A tyrosine projecting from a loop marks one end of the site studied on the 30S ribosomal protein S3Ae. Nearby lie a second tyrosine, helices bearing aspartates, and a strand rich in isoleucine and leucine. The binder was a nanobody, numbered here sequentially along its chain rather than by an antibody scheme.

The target sequence was: MAIKRKKKKEWIPIVSPEYLGKKEIGEILVDEKEKAIGRRIILSVIDVTGDYNKYYMKIGFMVTKVQDGKALLDFDSIECLRDYIARMVLRRVTRIDAIQDLKTKDGYLLRVKSIIVVYSKITRDIQRKLRSKAEEMIKNFVENSDIGNFVNSVLNDSWKNKIIKELNKIYPVRYFEFRKIEVKKRPSQ

The starting nanobody was: QVQLQESGGGLVQAGGSLRLSCAASGHISSIGSMGWFRQAPGKEREFVGAIRLSRGRTSYADSVKDRFTISRDNAKNTVYLEMNNLKPEDTAVYYCAAEVYRLEGGQLIFSQFYWGQGTQVTVSS

Here is the predicted structure of the unmutated complex.
Amino acid sequence: MAIKRKKKKEWIPIVSPEYLGKKEIGEILVDEKEKAIGRRIILSVIDVTGDYNKYYMKIGFMVTKVQDGKALLDFDSIECLRDYIARMVLRRVTRIDAIQDLKTKDGYLLRVKSIIVVYSKITRDIQRKLRSKAEEMIKNFVENSDIGNFVNSVLNDSWKNKIIKELNKIYPVRYFEFRKIEVKKRPSQ
Amino acid sequence: QVQLQESGGGLVQAGGSLRLSCAASGHISSIGSMGWFRQAPGKEREFVGAIRLSRGRTSYADSVKDRFTISRDNAKNTVYLEMNNLKPEDTAVYYCAAEVYRLEGGQLIFSQFYWGQGTQVTVSS
Repeated sequence: MAIKRKKKKEWIPIVSPEYLGKKEIGEILVDEKEKAIGRRIILSVIDVTGDYNKYYMKIGFMVTKVQDGKALLDFDSIECLRDYIARMVLRRVTRIDAIQDLKTKDGYLLRVKSIIVVYSKITRDIQRKLRSKAEEMIKNFVENSDIGNFVNSVLNDSWKNKIIKELNKIYPVRYFEFRKIEVKKRPSQ
Repeated sequence: QVQLQESGGGLVQAGGSLRLSCAASGHISSIGSMGWFRQAPGKEREFVGAIRLSRGRTSYADSVKDRFTISRDNAKNTVYLEMNNLKPEDTAVYYCAAEVYRLEGGQLIFSQFYWGQGTQVTVSS
């Protein structure tokens, strides 16, 4: 019976996607480099982008390739921290949620969860108008974007700011946020 | 769990100085960075500065660069914010914050930001 030596684990770099600068943003511990494929890694947005005002967001990646001893990442998720979302709804407010399964131009199927928070009492008719407007805008943004443009537009608040502006025309909103986005299916590669 | 305790806030005249302290306790080995945010009434919480605990790199918001300095006690789990040449615009509640990561199955996972209860800094003109 042959005695097999136990392989020592090694740290390999993880590299952000090209649309996020293709930078080494951390390391993962692996037994064998190819076994890294399919692993999910969750980092603070601060550690990926350097934007300290995103202290309330985490971003997830999946290892899709191992190349030159490095784990190459693709976008997997964005999520607001639970404590941040909980603070938005502490007082008497109306919370409006939307959940949409949407496909990017380049074939990513995303589940996009968004939240609208409005002070006090509003009619159900106004709630429906706010939700419908947000859903319409989000659908148009996602369907006309590649994954890289989508991710960067969420991280730099460009879509959030446009949505808030349009919602305010219907009724003043306190908050709008992409509270969670997750990749449900990647395009075939 | 991580707990953070701030101290050192107070009232100071413009041009003056204050030193804030933040002591960390609990599962401190999981802390990747510590830092400071501030929130003035009616405004959003904004970044002030942070230090990465592994190598001691510091980062600062542009509005406080060259006036504020973050340091840590080598032997303790305490981070300091030295605030010099204070301006009335620096008036806010200052919060200590810690980025917490953990290893699960060999994967590094951002868990949470932990916050202190805050300490008031008031700069009179």

All structures and outcomes below were model predictions, and none was checked by experiment. At the outset, the binder's Phe37, Phe113 and Trp115 gathered around target Tyr55, while its Phe47, Ala50 and Ser59 met target Tyr52. Its long CDR3 loop ran beside the target strand containing Ile42, Leu43 and Ser44. Each step altered the running best, initially this design, and was compared with it.

## Step 1: G106S and F110I

In CDR3, Gly106 grazed target Ile28 and Arg39. Phe110 was hydrogen-bonded, backbone to backbone, with target Ile42 and rested against Leu43, Ser44, Lys58 and Leu81. The two replacements seemed to hurt predicted binding. The variant could not be placed reliably on the target, so no new contacts could be read. Losing the broad ring or the glycine's flexibility might have been responsible.

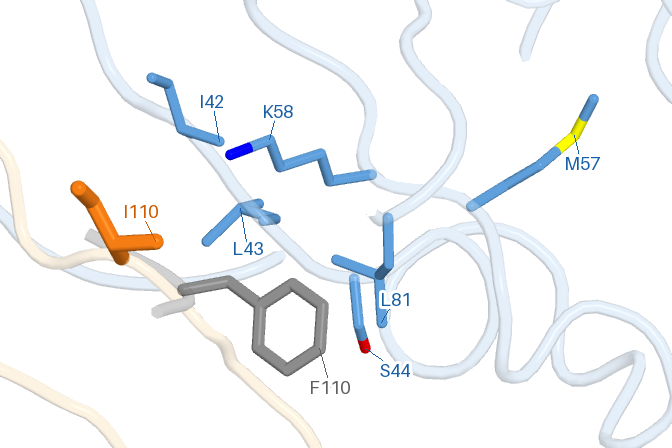
F110I is overlaid on the earlier pose near target Ile42, Leu43, Lys58 and Leu81, with the old side chain gray, the new one orange and target residues blue. In every panel, a dashed line is a polar contact in that particular model; a bond that most other predictions lack is treated as absent in the text.

## Step 2: Y101R

Tyr101 of CDR3 lay against target Leu43 and made hydrogen bonds with Ser44 and Asp47. Y101R left the predicted hold on the target much tighter, and the variant became the running best. Arginine kept a hydrogen bond to Ser44 and formed a salt bridge with Asp47. Binder Leu108 gained contact with Ser44, and binder Glu99 no longer sat close to Asp47, although binder Phe113 left target Ile46. Pairing the aspartate with a positive charge, while easing repulsion from the glutamate, probably explained the gain.

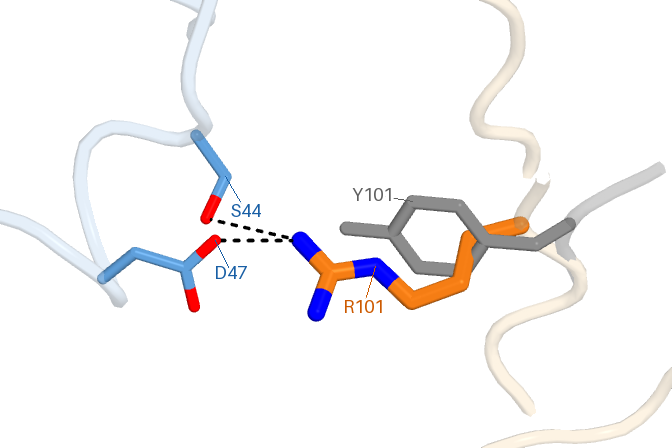
Y101R is shown beside target Ser44 and Asp47.

## Step 3: E99R

Glu99, in CDR3, now had no consistent partner on the target. The computed effect of E99R was unfavorable for binding. Arg99 bridged to target Asp47 and touched Ile46, but the binder moved, breaking the backbone hydrogen bonds from its Gly105 to target Leu29 and from its Leu108 to target Ile42. Another salt bridge apparently could not repay that loss.

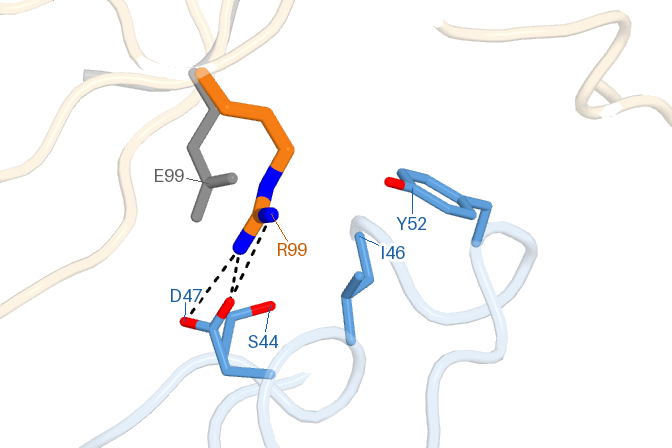
E99R is shown with target Ser44, Ile46, Asp47 and Tyr52.

## Step 4: R101Q and G105P

The binder's Arg101 engaged target Ser44 and Asp47, and its Gly105 paired with the backbone of target Leu29. Together, these replacements appeared to hurt predicted binding badly, and no dependable binding arrangement emerged. Glutamine has no charge to offer the aspartate, and proline lacks a backbone hydrogen-bond donor; either could have mattered.

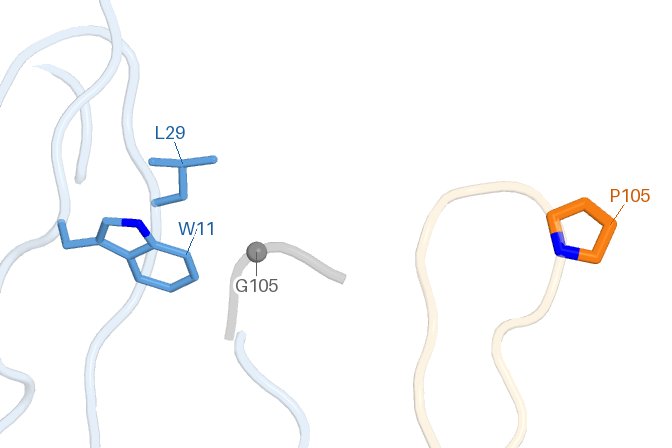
G105P is overlaid on the earlier pose near target Trp11 and Leu29.

## Step 5: G32V and Q107G

Gly32 of CDR1 made no lasting contact, whereas Gln107 of CDR3 leaned on target Ile42. The pair left the modelled hold much looser. Val32 found no partner, and Gly107 only brushed target Glu27. The binder settled differently, without the backbone bonds of its Gly105 and Leu108. The missing glutamine was a plausible cause, though this step did not isolate it.

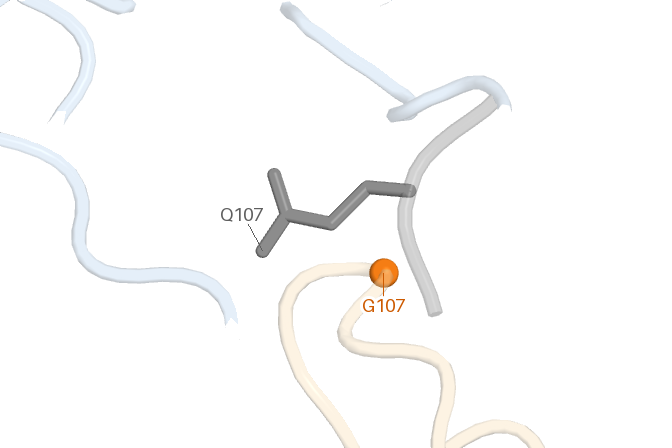
Q107G is shown with no target residue near enough to be drawn.

## Step 6: L108Y

Binder Leu108 paired with the backbone of target Ile42, and lay against that residue, Leu43 and Ser44. The predicted effect of L108Y was strongly unfavorable. Tyrosine merely skimmed target Glu27 and Ile42, and the displaced loop lost its backbone bonds to Ile42 and Leu29. The rigid ring probably could not sit where leucine had.

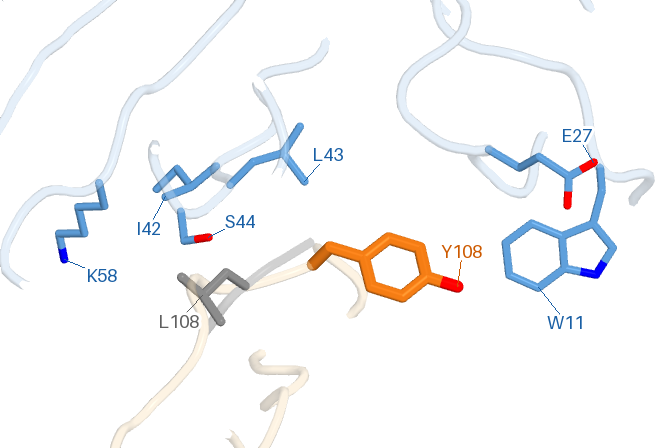
L108Y is shown among target Glu27, Ile42, Leu43 and Ser44.

## Step 7: E99R and L108Y

These replacements combined the binder's unengaged Glu99 with Leu108, its contact along target Ile42 to Ser44. The change seemed to hurt computed binding greatly. In an altered pose, Arg99 reached target Asp47, Tyr108 lay against Ile41 and Ile42, and binder Gln107 took over the backbone bond to Leu29 from Gly105. The loop seemed to have slid, and its new contacts did not make up for the lost backbone bond to Ile42.

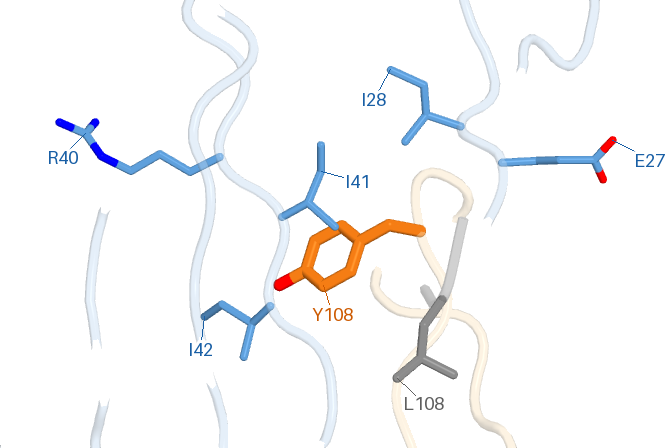
L108Y is shown near target Arg40, Ile41 and Ile42.

## Step 8: Q107G

Here binder Gln107, resting on target Ile42, was replaced alone. Q107G left the predicted hold far looser than that of the running best. Glycine made only glancing contacts, and binder Ile109 supplanted Leu108 as the backbone partner of Ile42, while the bond to target Leu29 disappeared. This slip by one residue suggested that the glutamine helped keep the loop aligned with the strand, through packing or by limiting flexibility.

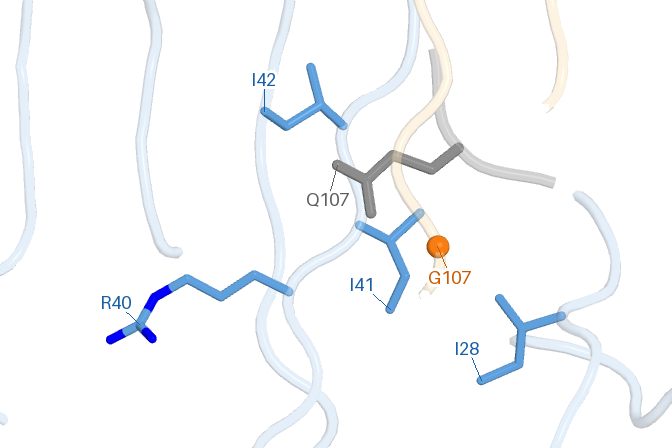
Q107G is shown with target Ile28, Arg40, Ile41 and Ile42.

## Step 9: L108Y and S111T

Binder Leu108 lay along target Ile42 to Ser44, while Ser111, also in CDR3, just reached target Leu81. The modelled effect was strongly unfavorable for binding. Thr111 remained as marginal as serine, and Tyr108 kept only faint contact with Ile42 and Leu43. The binder moved and lost its backbone bonds to Ile42 and Leu29, much as with tyrosine alone.

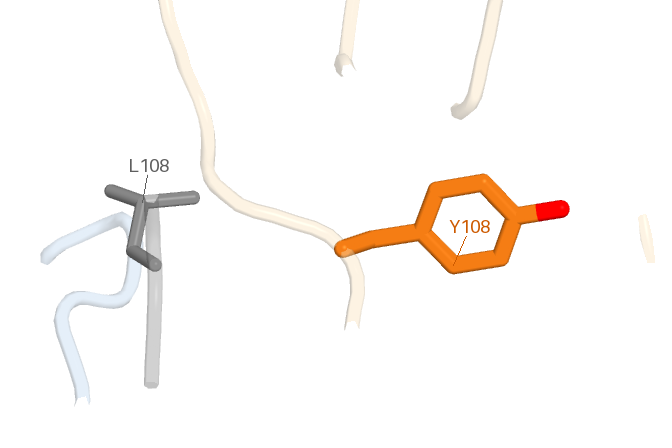
L108Y is shown with no target residue within drawing range.

## Step 10: L108I

Binder Leu108, seated against target Ile42, Leu43 and Ser44, was exchanged for its isomer. L108I appeared to hurt predicted binding severely. Isoleucine hardly met Ile42 and Leu43, and the repositioned loop again lost its backbone pairing. Since size and hydrophobicity were preserved, the position apparently depended on shape: isoleucine branches closer to the backbone than leucine does.

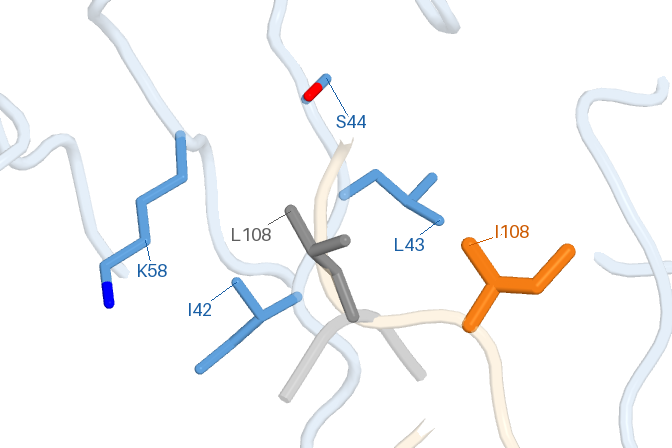
L108I is shown beside target Ile42, Leu43, Ser44 and Lys58.

## Step 11: A50V and F113W

Ala50 of CDR2 touched target Tyr52, and Phe113 of CDR3 lay against target Tyr55. The replacements left the predicted hold tighter, and both passed into the new running best. Val50 still met Tyr52, while Trp113 kept the contact with Tyr55 and added a hydrogen bond to its backbone. Binder Ser59 left Tyr52, and Leu108 ceased packing against target Ile42 but retained their backbone bond. The indole's hydrogen-bond donor and valine's larger nonpolar surface could each have helped; neither was tried separately.

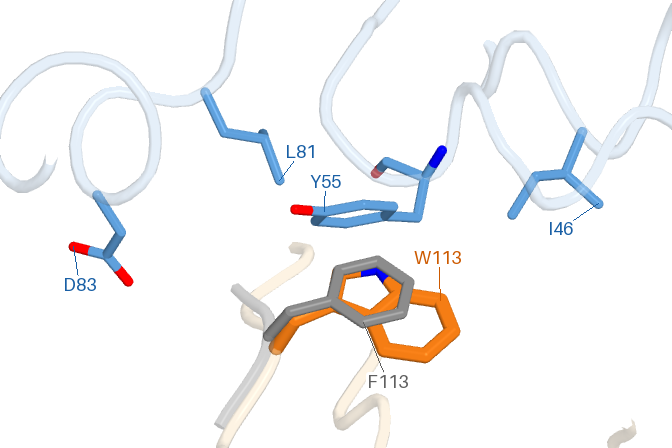
F113W is shown with target Ile46, Tyr55, Leu81 and Asp83.

## Step 12: Q107G

In the updated binder, Gln107 still rested on target Ile42. The computed effect of Q107G was strongly unfavorable. Glycine only grazed target Arg39, the binder's Gly105 and Leu108 lost their backbone bonds, and its Glu99 came near target Asp47. The changes around the tyrosines apparently could not compensate for a displaced loop.

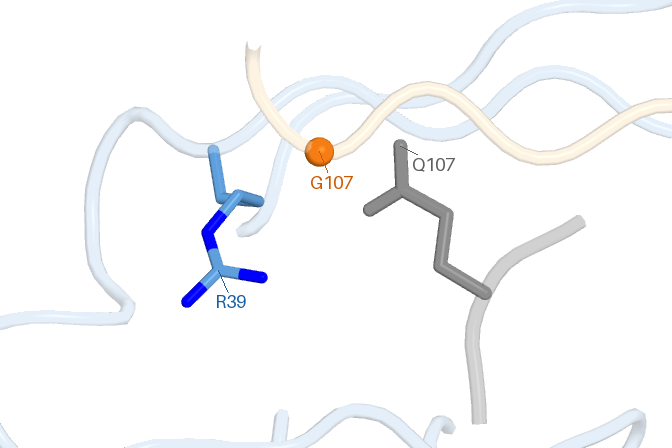
Q107G is shown near target Arg39.

## Step 13: G106D

Binder Gly106 lightly touched target Trp11, Glu27, Ile28 and Leu43. G106D seemed to hurt predicted binding greatly. Aspartate found a salt bridge with target Lys9, but the loop rearranged, moving binder Gln107 onto Trp11 and Ile28 and abandoning the backbone bonds to Leu29 and Ile42. This part of the loop may have needed glycine's small size or flexibility, which would also fit the earlier serine variant.

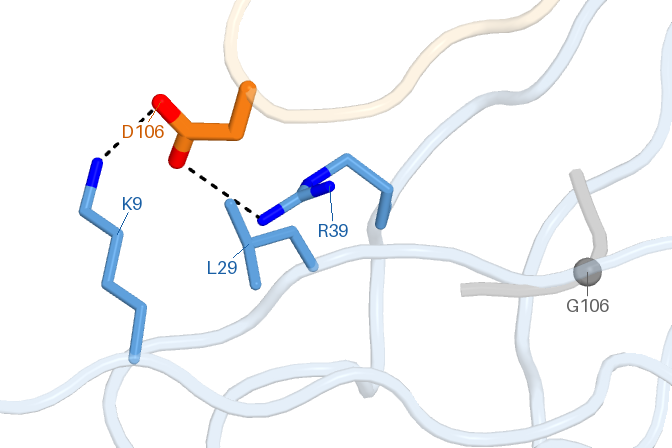
G106D is shown with target Lys9, Leu29 and Arg39.

## Step 14: S33D and Q107G

Ser33 of CDR1 had no regular contact, and binder Gln107 lay against target Ile42. The pair left the modelled hold much looser. Asp33 made a hydrogen bond to target Tyr52, but Gly107 lost touch with the target, and the shifted loop gave up its backbone bonds. The resemblance to Q107G alone suggested that the added hydrogen bond offered no rescue.

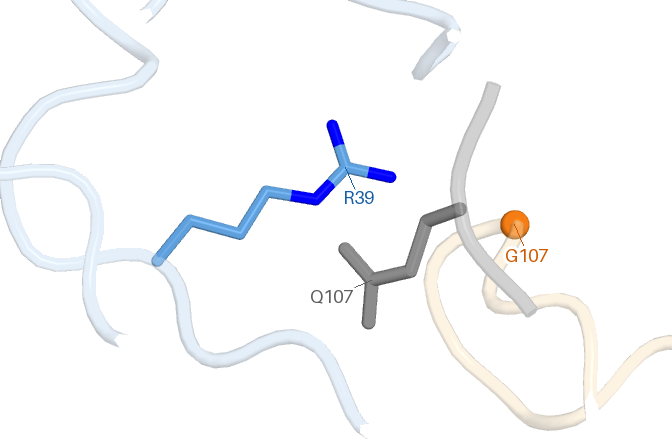
Q107G is shown in the vicinity of target Arg39.

## Step 15: L108Y

Binder Leu108 now contacted target Leu43 and Ser44, alongside its backbone bond to Ile42. The predicted effect of L108Y was unfavorable for binding. Tyrosine lay against target Arg40 and Ile41 and hydrogen-bonded to the backbone of Arg40. As the binder moved, its Gly105 lost target Leu29 and its Trp113 lost the hydrogen bond to target Tyr55. The ring seemed to find room only by disturbing other contacts.

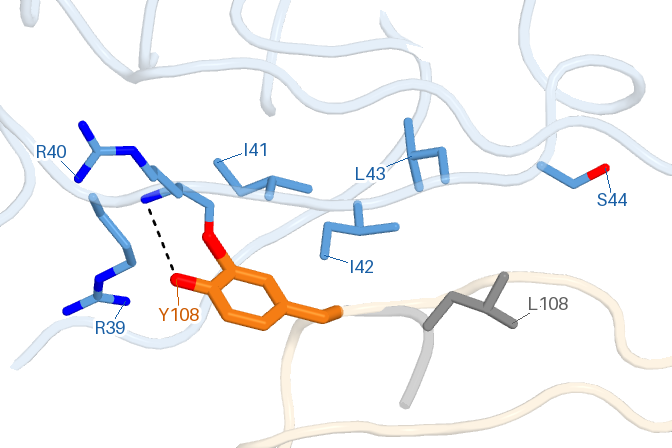
L108Y is shown along the target strand from Arg39 to Ser44.

## Step 16: G105P and S111V

Binder Gly105 paired with the backbone of target Leu29, and Ser111 brushed target Leu81. The change appeared to hurt computed binding badly. Val111 met target Ser44, but Pro105 had no stable contact, and binder Leu108 came away from the strand as the pose changed. Proline's constrained backbone was the likelier cause, although it was never tried alone.

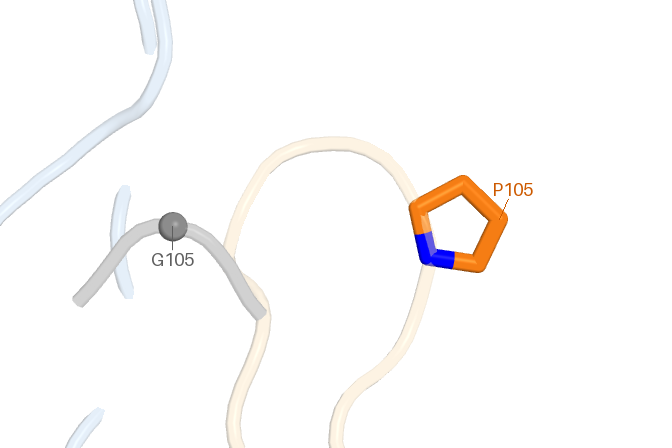
G105P is shown with no target residue close enough to appear.

## Step 17: L108Y and S111T

Binder Leu108 held the target strand from Ile42 to Ser44, with Ser111 at the fringe of target Leu81. These replacements left the predicted hold looser. The overall pose survived, with Tyr108 against Leu43 and Thr111 skimming Ser44 and Leu81. The backbones of binder Gly105 and Gly106 bonded to target Arg39, but the pairings with Leu29 and Ile42 were gone, which probably outweighed that gain.

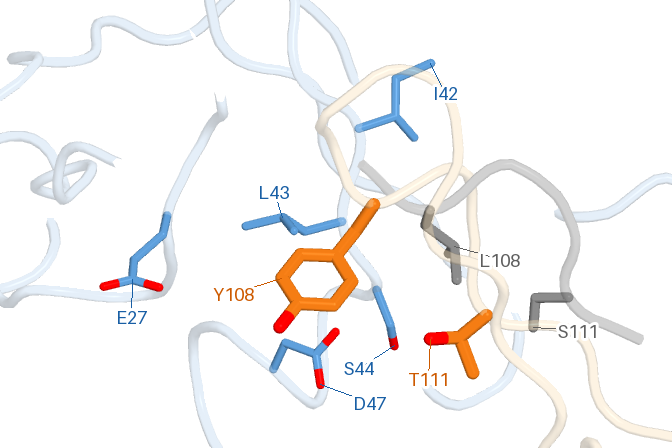
L108Y and S111T are shown with target Ile42, Leu43, Ser44 and Asp47.

## Step 18: E99R

Binder Glu99 remained without a consistent target contact. The modelled effect of E99R was strongly unfavorable. Arginine hydrogen-bonded to target Ser44 and bridged to Asp47, but the binder moved and its Gly105 and Leu108 lost their backbone bonds. Arg99 may have competed for the partners of binder Arg101, drawing the loop out of place.

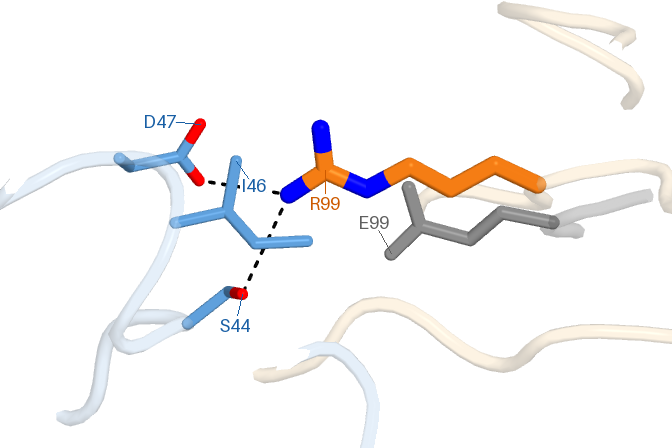
E99R is shown beside target Ser44, Ile46 and Asp47.

## The resulting design

The best design overall came from step 11 and carried A50V, Y101R and F113W. It was predicted to bind far better than the starting nanobody, and its interface was modelled with confidence.

Its sequence was: QVQLQESGGGLVQAGGSLRLSCAASGHISSIGSMGWFRQAPGKEREFVGVIRLSRGRTSYADSVKDRFTISRDNAKNTVYLEMNNLKPEDTAVYYCAAEVRRLEGGQLIFSQWYWGQGTQVTVSS

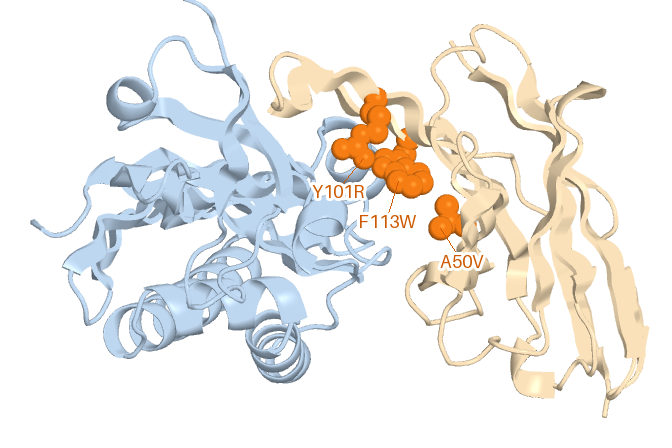
The final complex is shown with the target pale blue, the binder pale orange and the side chains that differ from the start as orange spheres.

## What the target wanted

The predictions favored arginine at binder position 101, opposite target Asp47, and a CDR3 aligned so that its Gly105 and Leu108 paired with the backbones of target Leu29 and Ile42. That alignment went with glycine at binder positions 105 and 106, glutamine at 107 against Ile42, and leucine at 108 against Leu43 and Ser44.

The target's tyrosines were met by nonpolar and aromatic side chains: binder Phe47 and Val50 at Tyr52, and binder Phe37, Trp113 and Trp115 at Tyr55, with the valine and Trp113 supported only as a pair. Hydrogen bonds from binder Gln112 to target Asp83, and from the backbone of binder Phe47 to target Asn53, completed the interface.

In the binder, the predictions disfavored arginine at 99, aspartate at 106, glycine at 107, tyrosine or isoleucine at 108, and both combinations containing proline at 105. Above all, they favored preserving the loop's backbone pairing over adding salt bridges or hydrogen bonds that displaced it.